User: Which surface does this nanobody cover on its target, a HigB family toxin from a Bacteroidota type II toxin-antitoxin system?

Target: MNIITRRTLLYYIEQYPLAANSLKSWYDELLKAGFNNFNELKEVYGNASIIPNIRIVFNIKGNSYRLIVSVRFETQALYVIWFGPHAAYDKVDAANVKFITNPNKK

Starting binder: EVQLVESGGRLVRTGGSLRLSCAASGSIESIAAAGWFRQAPGKEREVVALIERRNGSTWHADFVKGRFTISRDNAKNTVYLQMNSLKPEDTAVYYCAAQLLWEVDPYWGQGTQVTVSS

Model: It covers strands bearing the target's Ile50, Ile54, Arg72 and Tyr79, plus loops around Asn37 and Glu74. The binder's framework and CDR2 meet the isoleucines, CDR2 also reaches both loops, and CDR3 runs past the arginine. Numbering is sequential along each chain, not by antibody convention. All structures and outcomes here are computed, not measured.

User: What is the effect of changing the binder's Gln99 to Leu?

Model: Unfavourable: predicted binding suffers. This CDR3 residue still rests against the target's Ile54 and Arg72, but leucine cannot make glutamine's hydrogen bond to the Ile54 backbone, which may explain the loss. Binder Val104 also leaves target Tyr79. The starting design remains the running best.

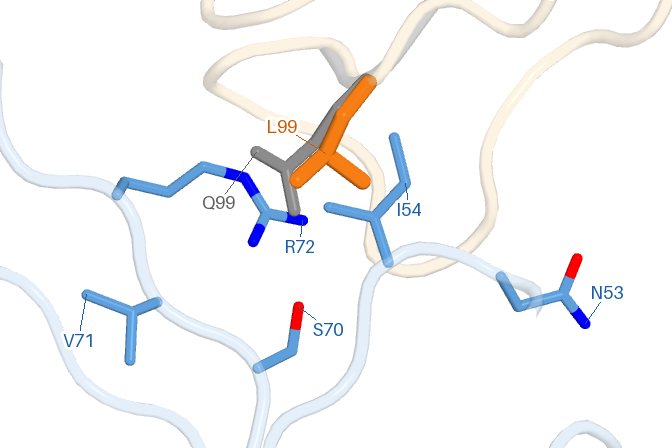
Gln99 to Leu, with the old side chain gray, the new one orange, and target residues including Ile54 and Arg72 blue. Only one of the repeated predictions is pictured each time, with dashes for its possible hydrogen bonds; the discussion ignores those that don't recur across predictions.

User: Does the Arg54 to Gly mutant hold onto the target as well as before?

Model: Yes, about as well, by prediction. The CDR2 arginine lies against target Glu74, while glycine hardly reaches it, so that contact seems to contribute little. The change is not kept.

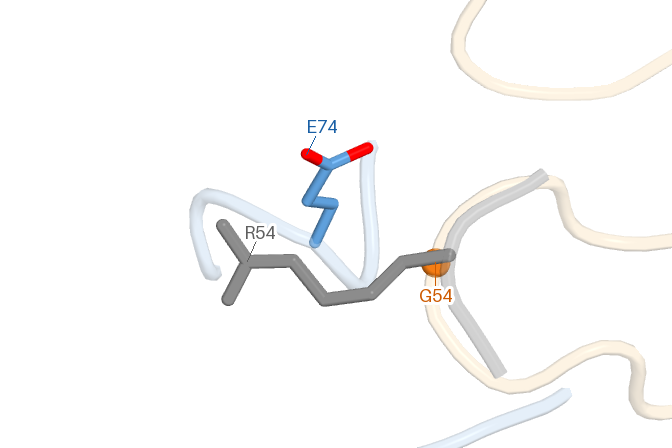
Arg54 to Gly beside target Glu74.

User: What do Ala32 to Asp, Glu52 to Leu and Gln99 to Leu together do to affinity?

Model: They raise predicted affinity, making this the running best. In CDR1, Ala32 only grazes target Arg72 and Glu74, whereas aspartate sits against Arg72 and hydrogen bonds to the backbone of Phe73 and Glu74, despite Glu74's like charge. In CDR2, Glu52 skims target Phe73, whereas leucine nestles against Asn37, Phe38 and Phe73. Leu99 loses the same hydrogen bond as before. Since it hurts alone, the gain probably comes from one or both of the others.

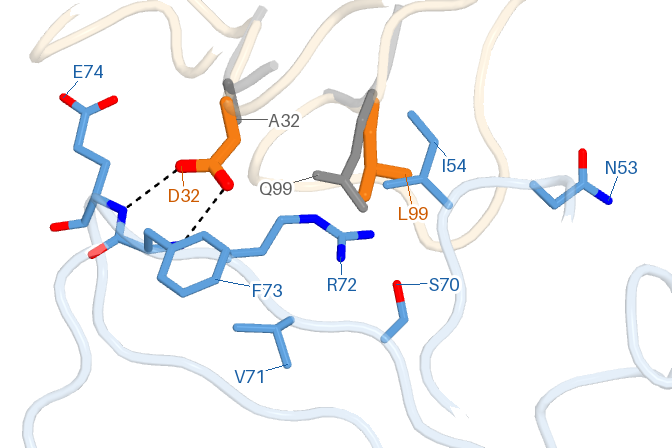
Gln99 to Leu and Ala32 to Asp near target Ile54, Arg72, Phe73 and Glu74.

User: Are Asp32 to Ser, Ser57 to Asn and Pro106 to Gly jointly beneficial, detrimental or neutral?

Model: Strongly detrimental in the prediction. In the running best, Asp32 bonds to the target's loop backbone, Ser57 in CDR2 bonds to target Asn37, and Pro106 in CDR3 leans on target Asn53. The mutant cannot be placed reliably, so its contacts are unknown and no single change takes the blame.

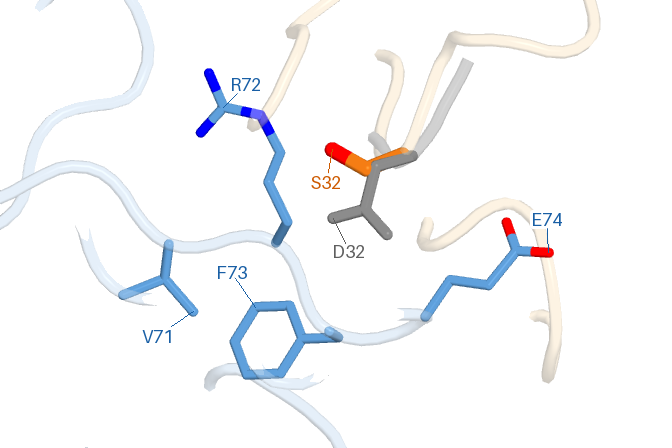
Asp32 to Ser, laid onto the earlier pose, near target Arg72, Phe73 and Glu74.

User: Is binding better after Leu99 to Ile, or not?

Model: No, it is predicted to be worse, so leucine stays. Both side chains touch the target's Ile54 and Arg72. Branching nearer the backbone might fit less comfortably, but the contacts do not explain the difference.

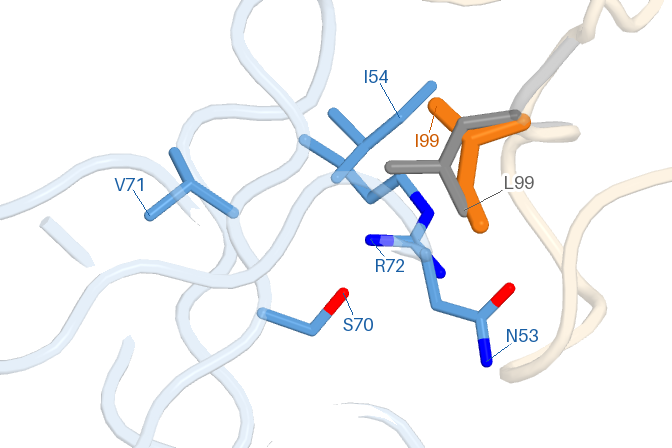
Leu99 to Ile near target Ile54 and Arg72.

User: How would you characterise Asp32 to Ser alone?

Model: Very unfavourable: modelled binding suffers greatly. Serine hydrogen bonds to target Glu74, but gives up aspartate's hold on the target backbone and its contact with Arg72. Binder Asn55 and Ser57 also lose their bonds to target Asn36 and Asn37. A carboxylate accepts hydrogen bonds well from backbone amides, which plausibly outweighs the nearby like charge.

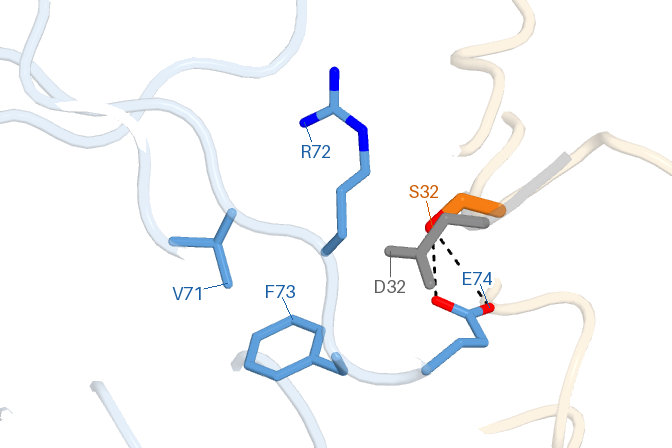
Asp32 to Ser beside target Arg72, Phe73 and Glu74.

User: With Trp102 to Tyr, does the binder still hold on as well?

Model: Yes, and it is expected to hold even better. Either ring at this CDR3 position lies on target Thr75. With tyrosine, binder Leu101 also reaches Thr75 and binder Val104 regains target Tyr79, suggesting that the smaller ring lets the loop settle. This becomes the running best.

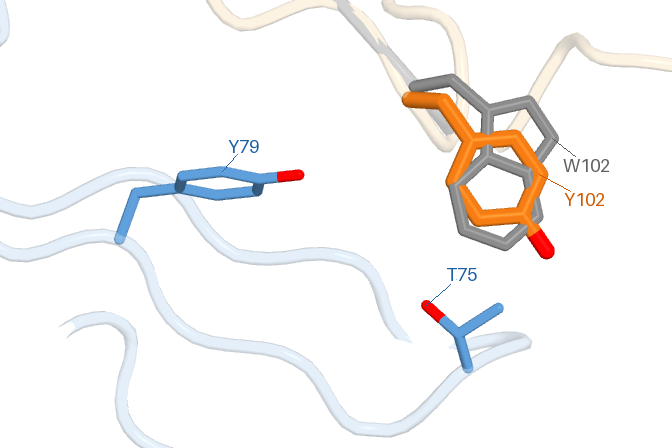
Trp102 to Tyr near target Thr75 and Tyr79.

User: What happens to affinity with Thr58 to Asn, Leu100 to Glu and Tyr102 to Thr?

Model: Computed affinity falls sharply. Beforehand, Thr58 in CDR2 and Leu100 in CDR3 bond through their backbones to target Asn39 and Arg72, respectively, and Tyr102 touches target Thr75. Backbone bonds can survive substitution if the loop keeps its shape, but no dependable pose emerges to show what fails.

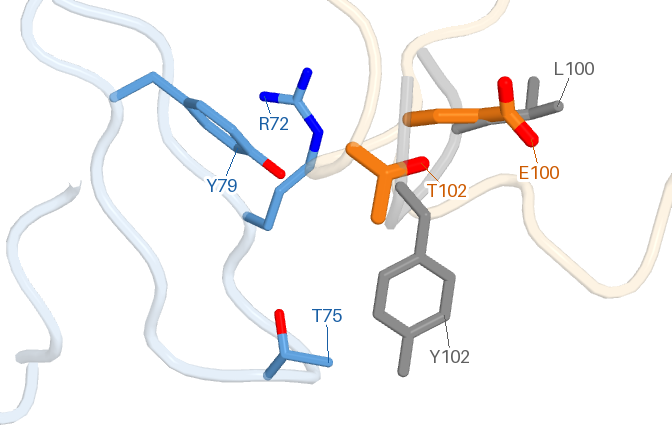
Tyr102 to Thr and Leu100 to Glu, laid onto the earlier pose, near target Arg72, Thr75 and Tyr79.

User: Which label fits Leu52 to Glu, Ser57 to Glu and Trp59 to Tyr: beneficial, detrimental or neutral?

Model: Detrimental, by a large predicted margin. All three lie in CDR2. Glu52 retains leucine's neighbours, putting a charge against target Phe38 and Phe73. Glu57 touches target Asn37 without serine's hydrogen bond. Tyr59 keeps tryptophan's contacts with target Phe38 and Ile50 and adds Lys42. Burying charge and losing a bond are plausible costs, though this mutant cannot separate them.

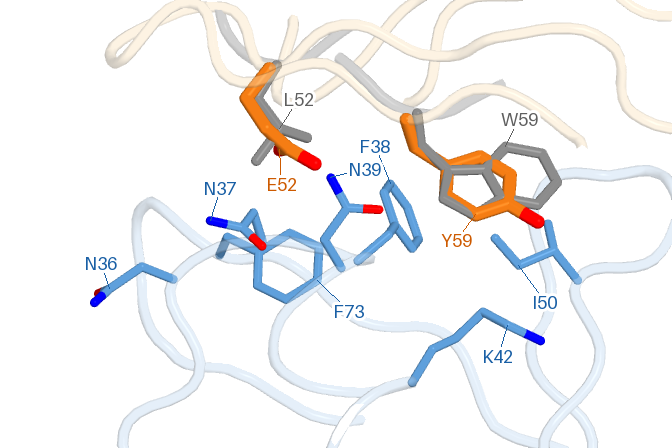
Leu52 to Glu and Trp59 to Tyr near target Phe38, Lys42, Ile50 and Phe73.

User: Does Leu50 to Asp improve binding, or not?

Model: No, predicted binding is far worse. This CDR2 leucine sits against the target's Phe38, Ile50 and Ile54. The mutant has no trustworthy placement, probably because aspartate would have to shed water onto a greasy patch that cannot satisfy its charge.

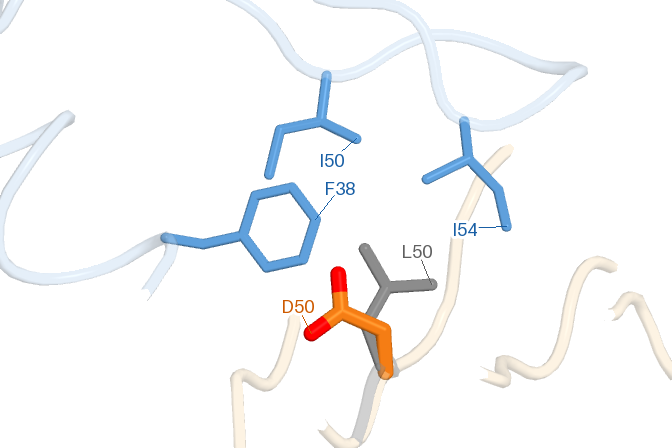
Leu50 to Asp, laid onto the earlier pose, near target Phe38, Ile50 and Ile54.

User: What is the effect of Asp32 to Ser now that the binder carries Tyr102?

Model: Again very unfavourable for computed binding. A hydrogen bond to target Glu74 replaces aspartate's broader grip. Binder Leu101 gains a backbone bond to target Arg72 while binder Val104 loses one, and binder Leu50 and Tyr102 slip off target Ile50 and Thr75. Asp32 seems to help position the wider interface.

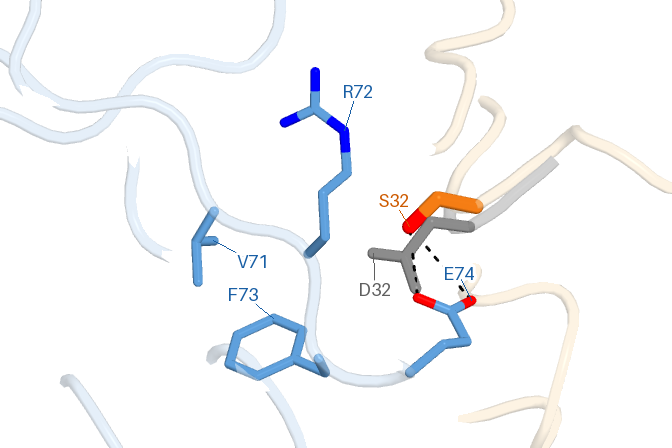
Asp32 to Ser alongside target Val71 through Glu74.

User: Does the Val104 to Ile mutant hold on as well as the running best?

Model: Yes, and better still in the model, so it becomes the running best. Both CDR3 residues bond through the backbone to target Arg72 and lie against Tyr79 and Phe99. The extra carbon may fill the space by those rings more fully, although binder Tyr102 eases away from target Thr75.

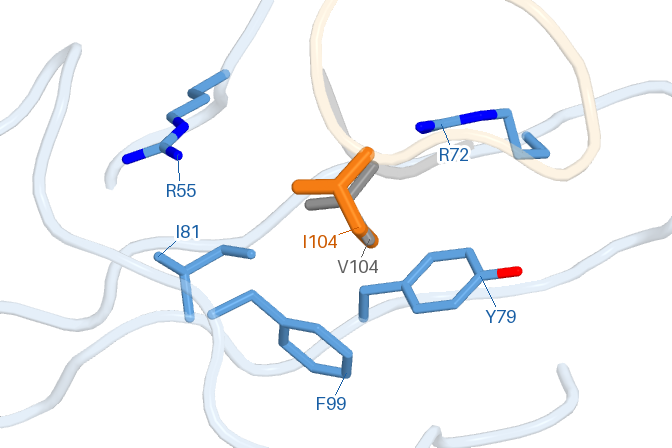
Val104 to Ile near target Arg72, Tyr79 and Phe99.

User: What does Ser30 to Arg do to affinity?

Model: Nothing meaningful; predicted affinity holds steady. Neither residue at this CDR1 position makes lasting contact with the target, which likely explains the indifference. Serine stays.

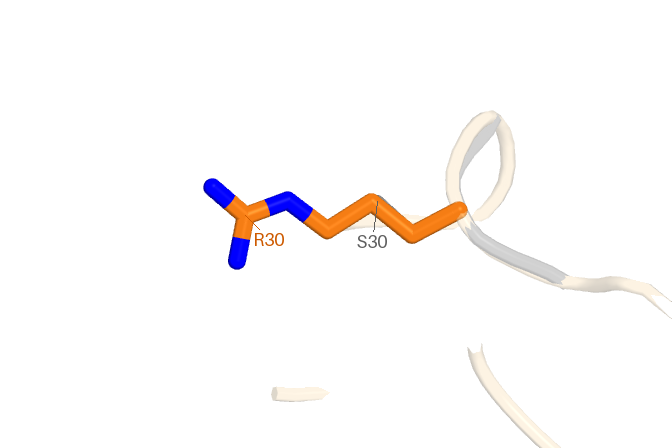
Ser30 to Arg, with no target residue close enough to draw.

User: Would you call Arg53 to Tyr, Arg54 to Ser and Leu99 to Tyr beneficial, detrimental or neutral?

Model: Heavily detrimental, as modelled. In the running best's CDR2, Arg53 forms a salt bridge with target Glu74 and Arg54 rests against it, while Leu99 in CDR3 meets target Ile54 and Arg72. Losing the charge pair or crowding position 99 could hurt, but the mutant's arrangement is too uncertain to tell.

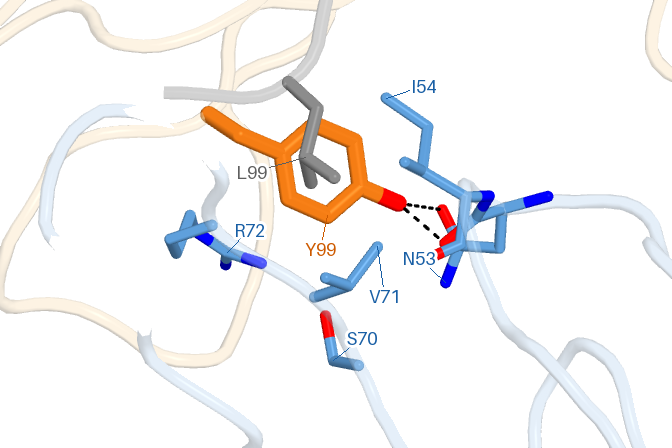
Leu99 to Tyr near target Ile54 and Arg72.

User: Is binding any better with Thr58 to Tyr, Leu100 to Lys and Tyr102 to Leu?

Model: No, it is expected to be much worse. Thr58 and Leu100 supply backbone bonds to target Asn39 and Arg72, while Tyr102 now only brushes target Thr75. Lysine might repel that arginine, but the mutant containing Glu100 also fares badly, so charge alone is an unconvincing explanation. Without a reliable pose, the cause stays open.

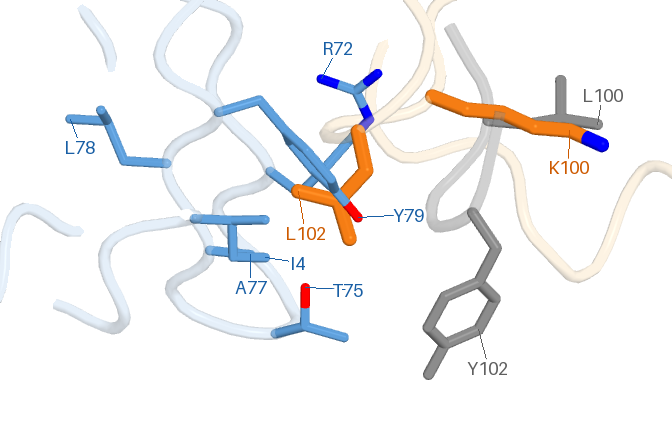
Tyr102 to Leu and Leu100 to Lys, laid onto the earlier pose, near target Arg72, Thr75 and Tyr79.

User: Characterise the combination of Asp32 to Trp, Trp59 to Ile and Glu103 to Trp.

Model: Unfavourable: predicted binding suffers severely. It removes the carboxylate that grips the target backbone, shrinks the side chain covering target Phe38 and Ile50, and adds bulk where the CDR3 backbone bonds to target Arg72. Any of these could matter, and no credible complex shows the new contacts.

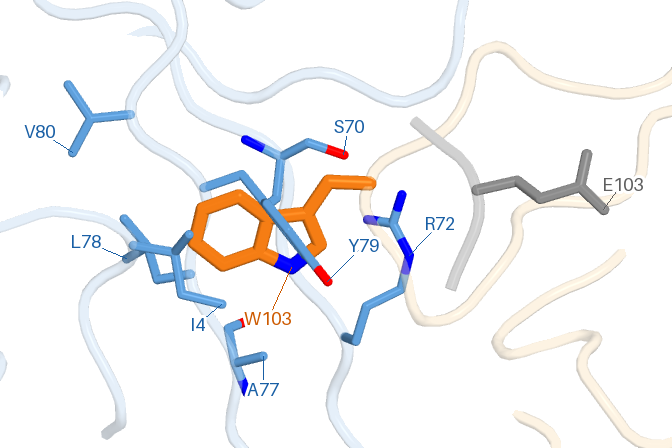
Glu103 to Trp, laid onto the earlier pose, near target Arg72 and Tyr79.

User: Does the binder hold on as well with Asp32 to Ile, Ala97 to Trp and Leu99 to Ala?

Model: No, far less well by prediction. Isoleucine cannot reproduce Asp32's side-chain hydrogen bonds. Ala97 in CDR3 just grazes target Ile54, yet there may be no room for tryptophan, and Ala99 offers target Ile54 and Arg72 less surface than leucine. These remain inferences, since the mutant finds no convincing position.

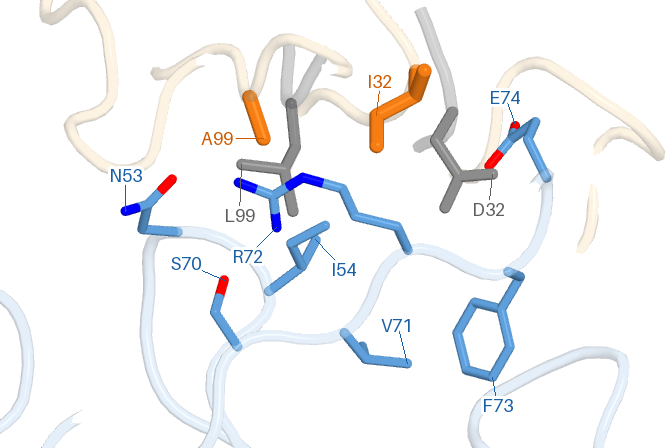
Asp32 to Ile and Leu99 to Ala near target Ile54, Arg72 and Glu74.

User: How does Ile31 to His affect affinity?

Model: It lowers computed affinity greatly. This CDR1 isoleucine scarcely meets target Glu74, histidine makes no stable contact, and binder Leu101 even gains a backbone bond to target Arg72. The contacts do not explain the drop; perhaps Ile31 supports the loop carrying Asp32.

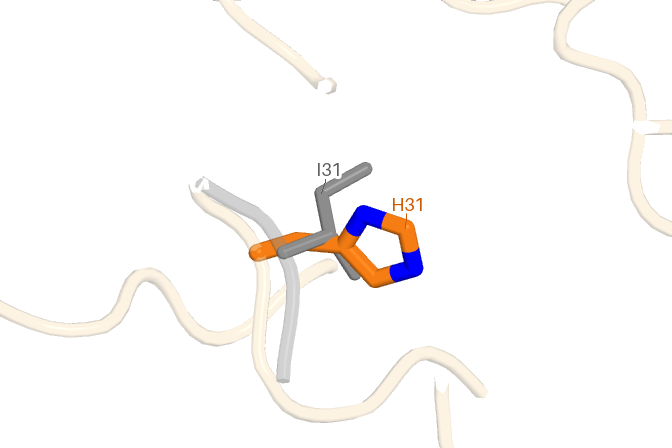
Ile31 to His, with no target residue close enough to draw.

User: Which design is best overall?

Model: The one carrying Ala32 to Asp, Glu52 to Leu, Gln99 to Leu, Trp102 to Tyr and Val104 to Ile. It is predicted to bind far better than the start, with a confidently modelled interface.

Final binder: EVQLVESGGRLVRTGGSLRLSCAASGSIESIDAAGWFRQAPGKEREVVALILRRNGSTWHADFVKGRFTISRDNAKNTVYLQMNSLKPEDTAVYYCAALLLYEIDPYWGQGTQVTVSS

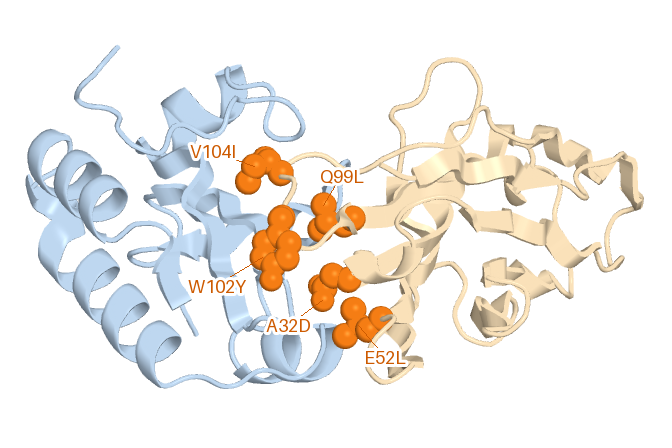
The final complex, with the target pale blue, the binder pale orange and side chains that differ from the start as orange spheres.

User: What does this target want from a binder?

Model: The predictions favour a hydrophobic centre with well-placed polar anchors. Binder Phe37, Val47, Leu50, Leu52 and Trp59 cover the patch formed by target Phe38, Ile50, Ile54 and Phe73. Among the anchors, binder Asp32 has the clearest support, bonding to the backbone of target Phe73 and Glu74. Binder Arg53 and Asp105 form salt bridges with target Glu74 and Arg55, though neither is tested alone.

In CDR3, they favour backbone bonds to target Arg72, tyrosine over tryptophan at 102, and isoleucine over valine at 104. Leucine beats isoleucine at 99, but is never shown to beat glutamine.

They argue against charge on the hydrophobic patch, especially at binder position 50, against giving up Asp32, and against assuming that a residue with little contact is free to change: binder positions 30 and 54 tolerate the single changes tried, while 31 does not.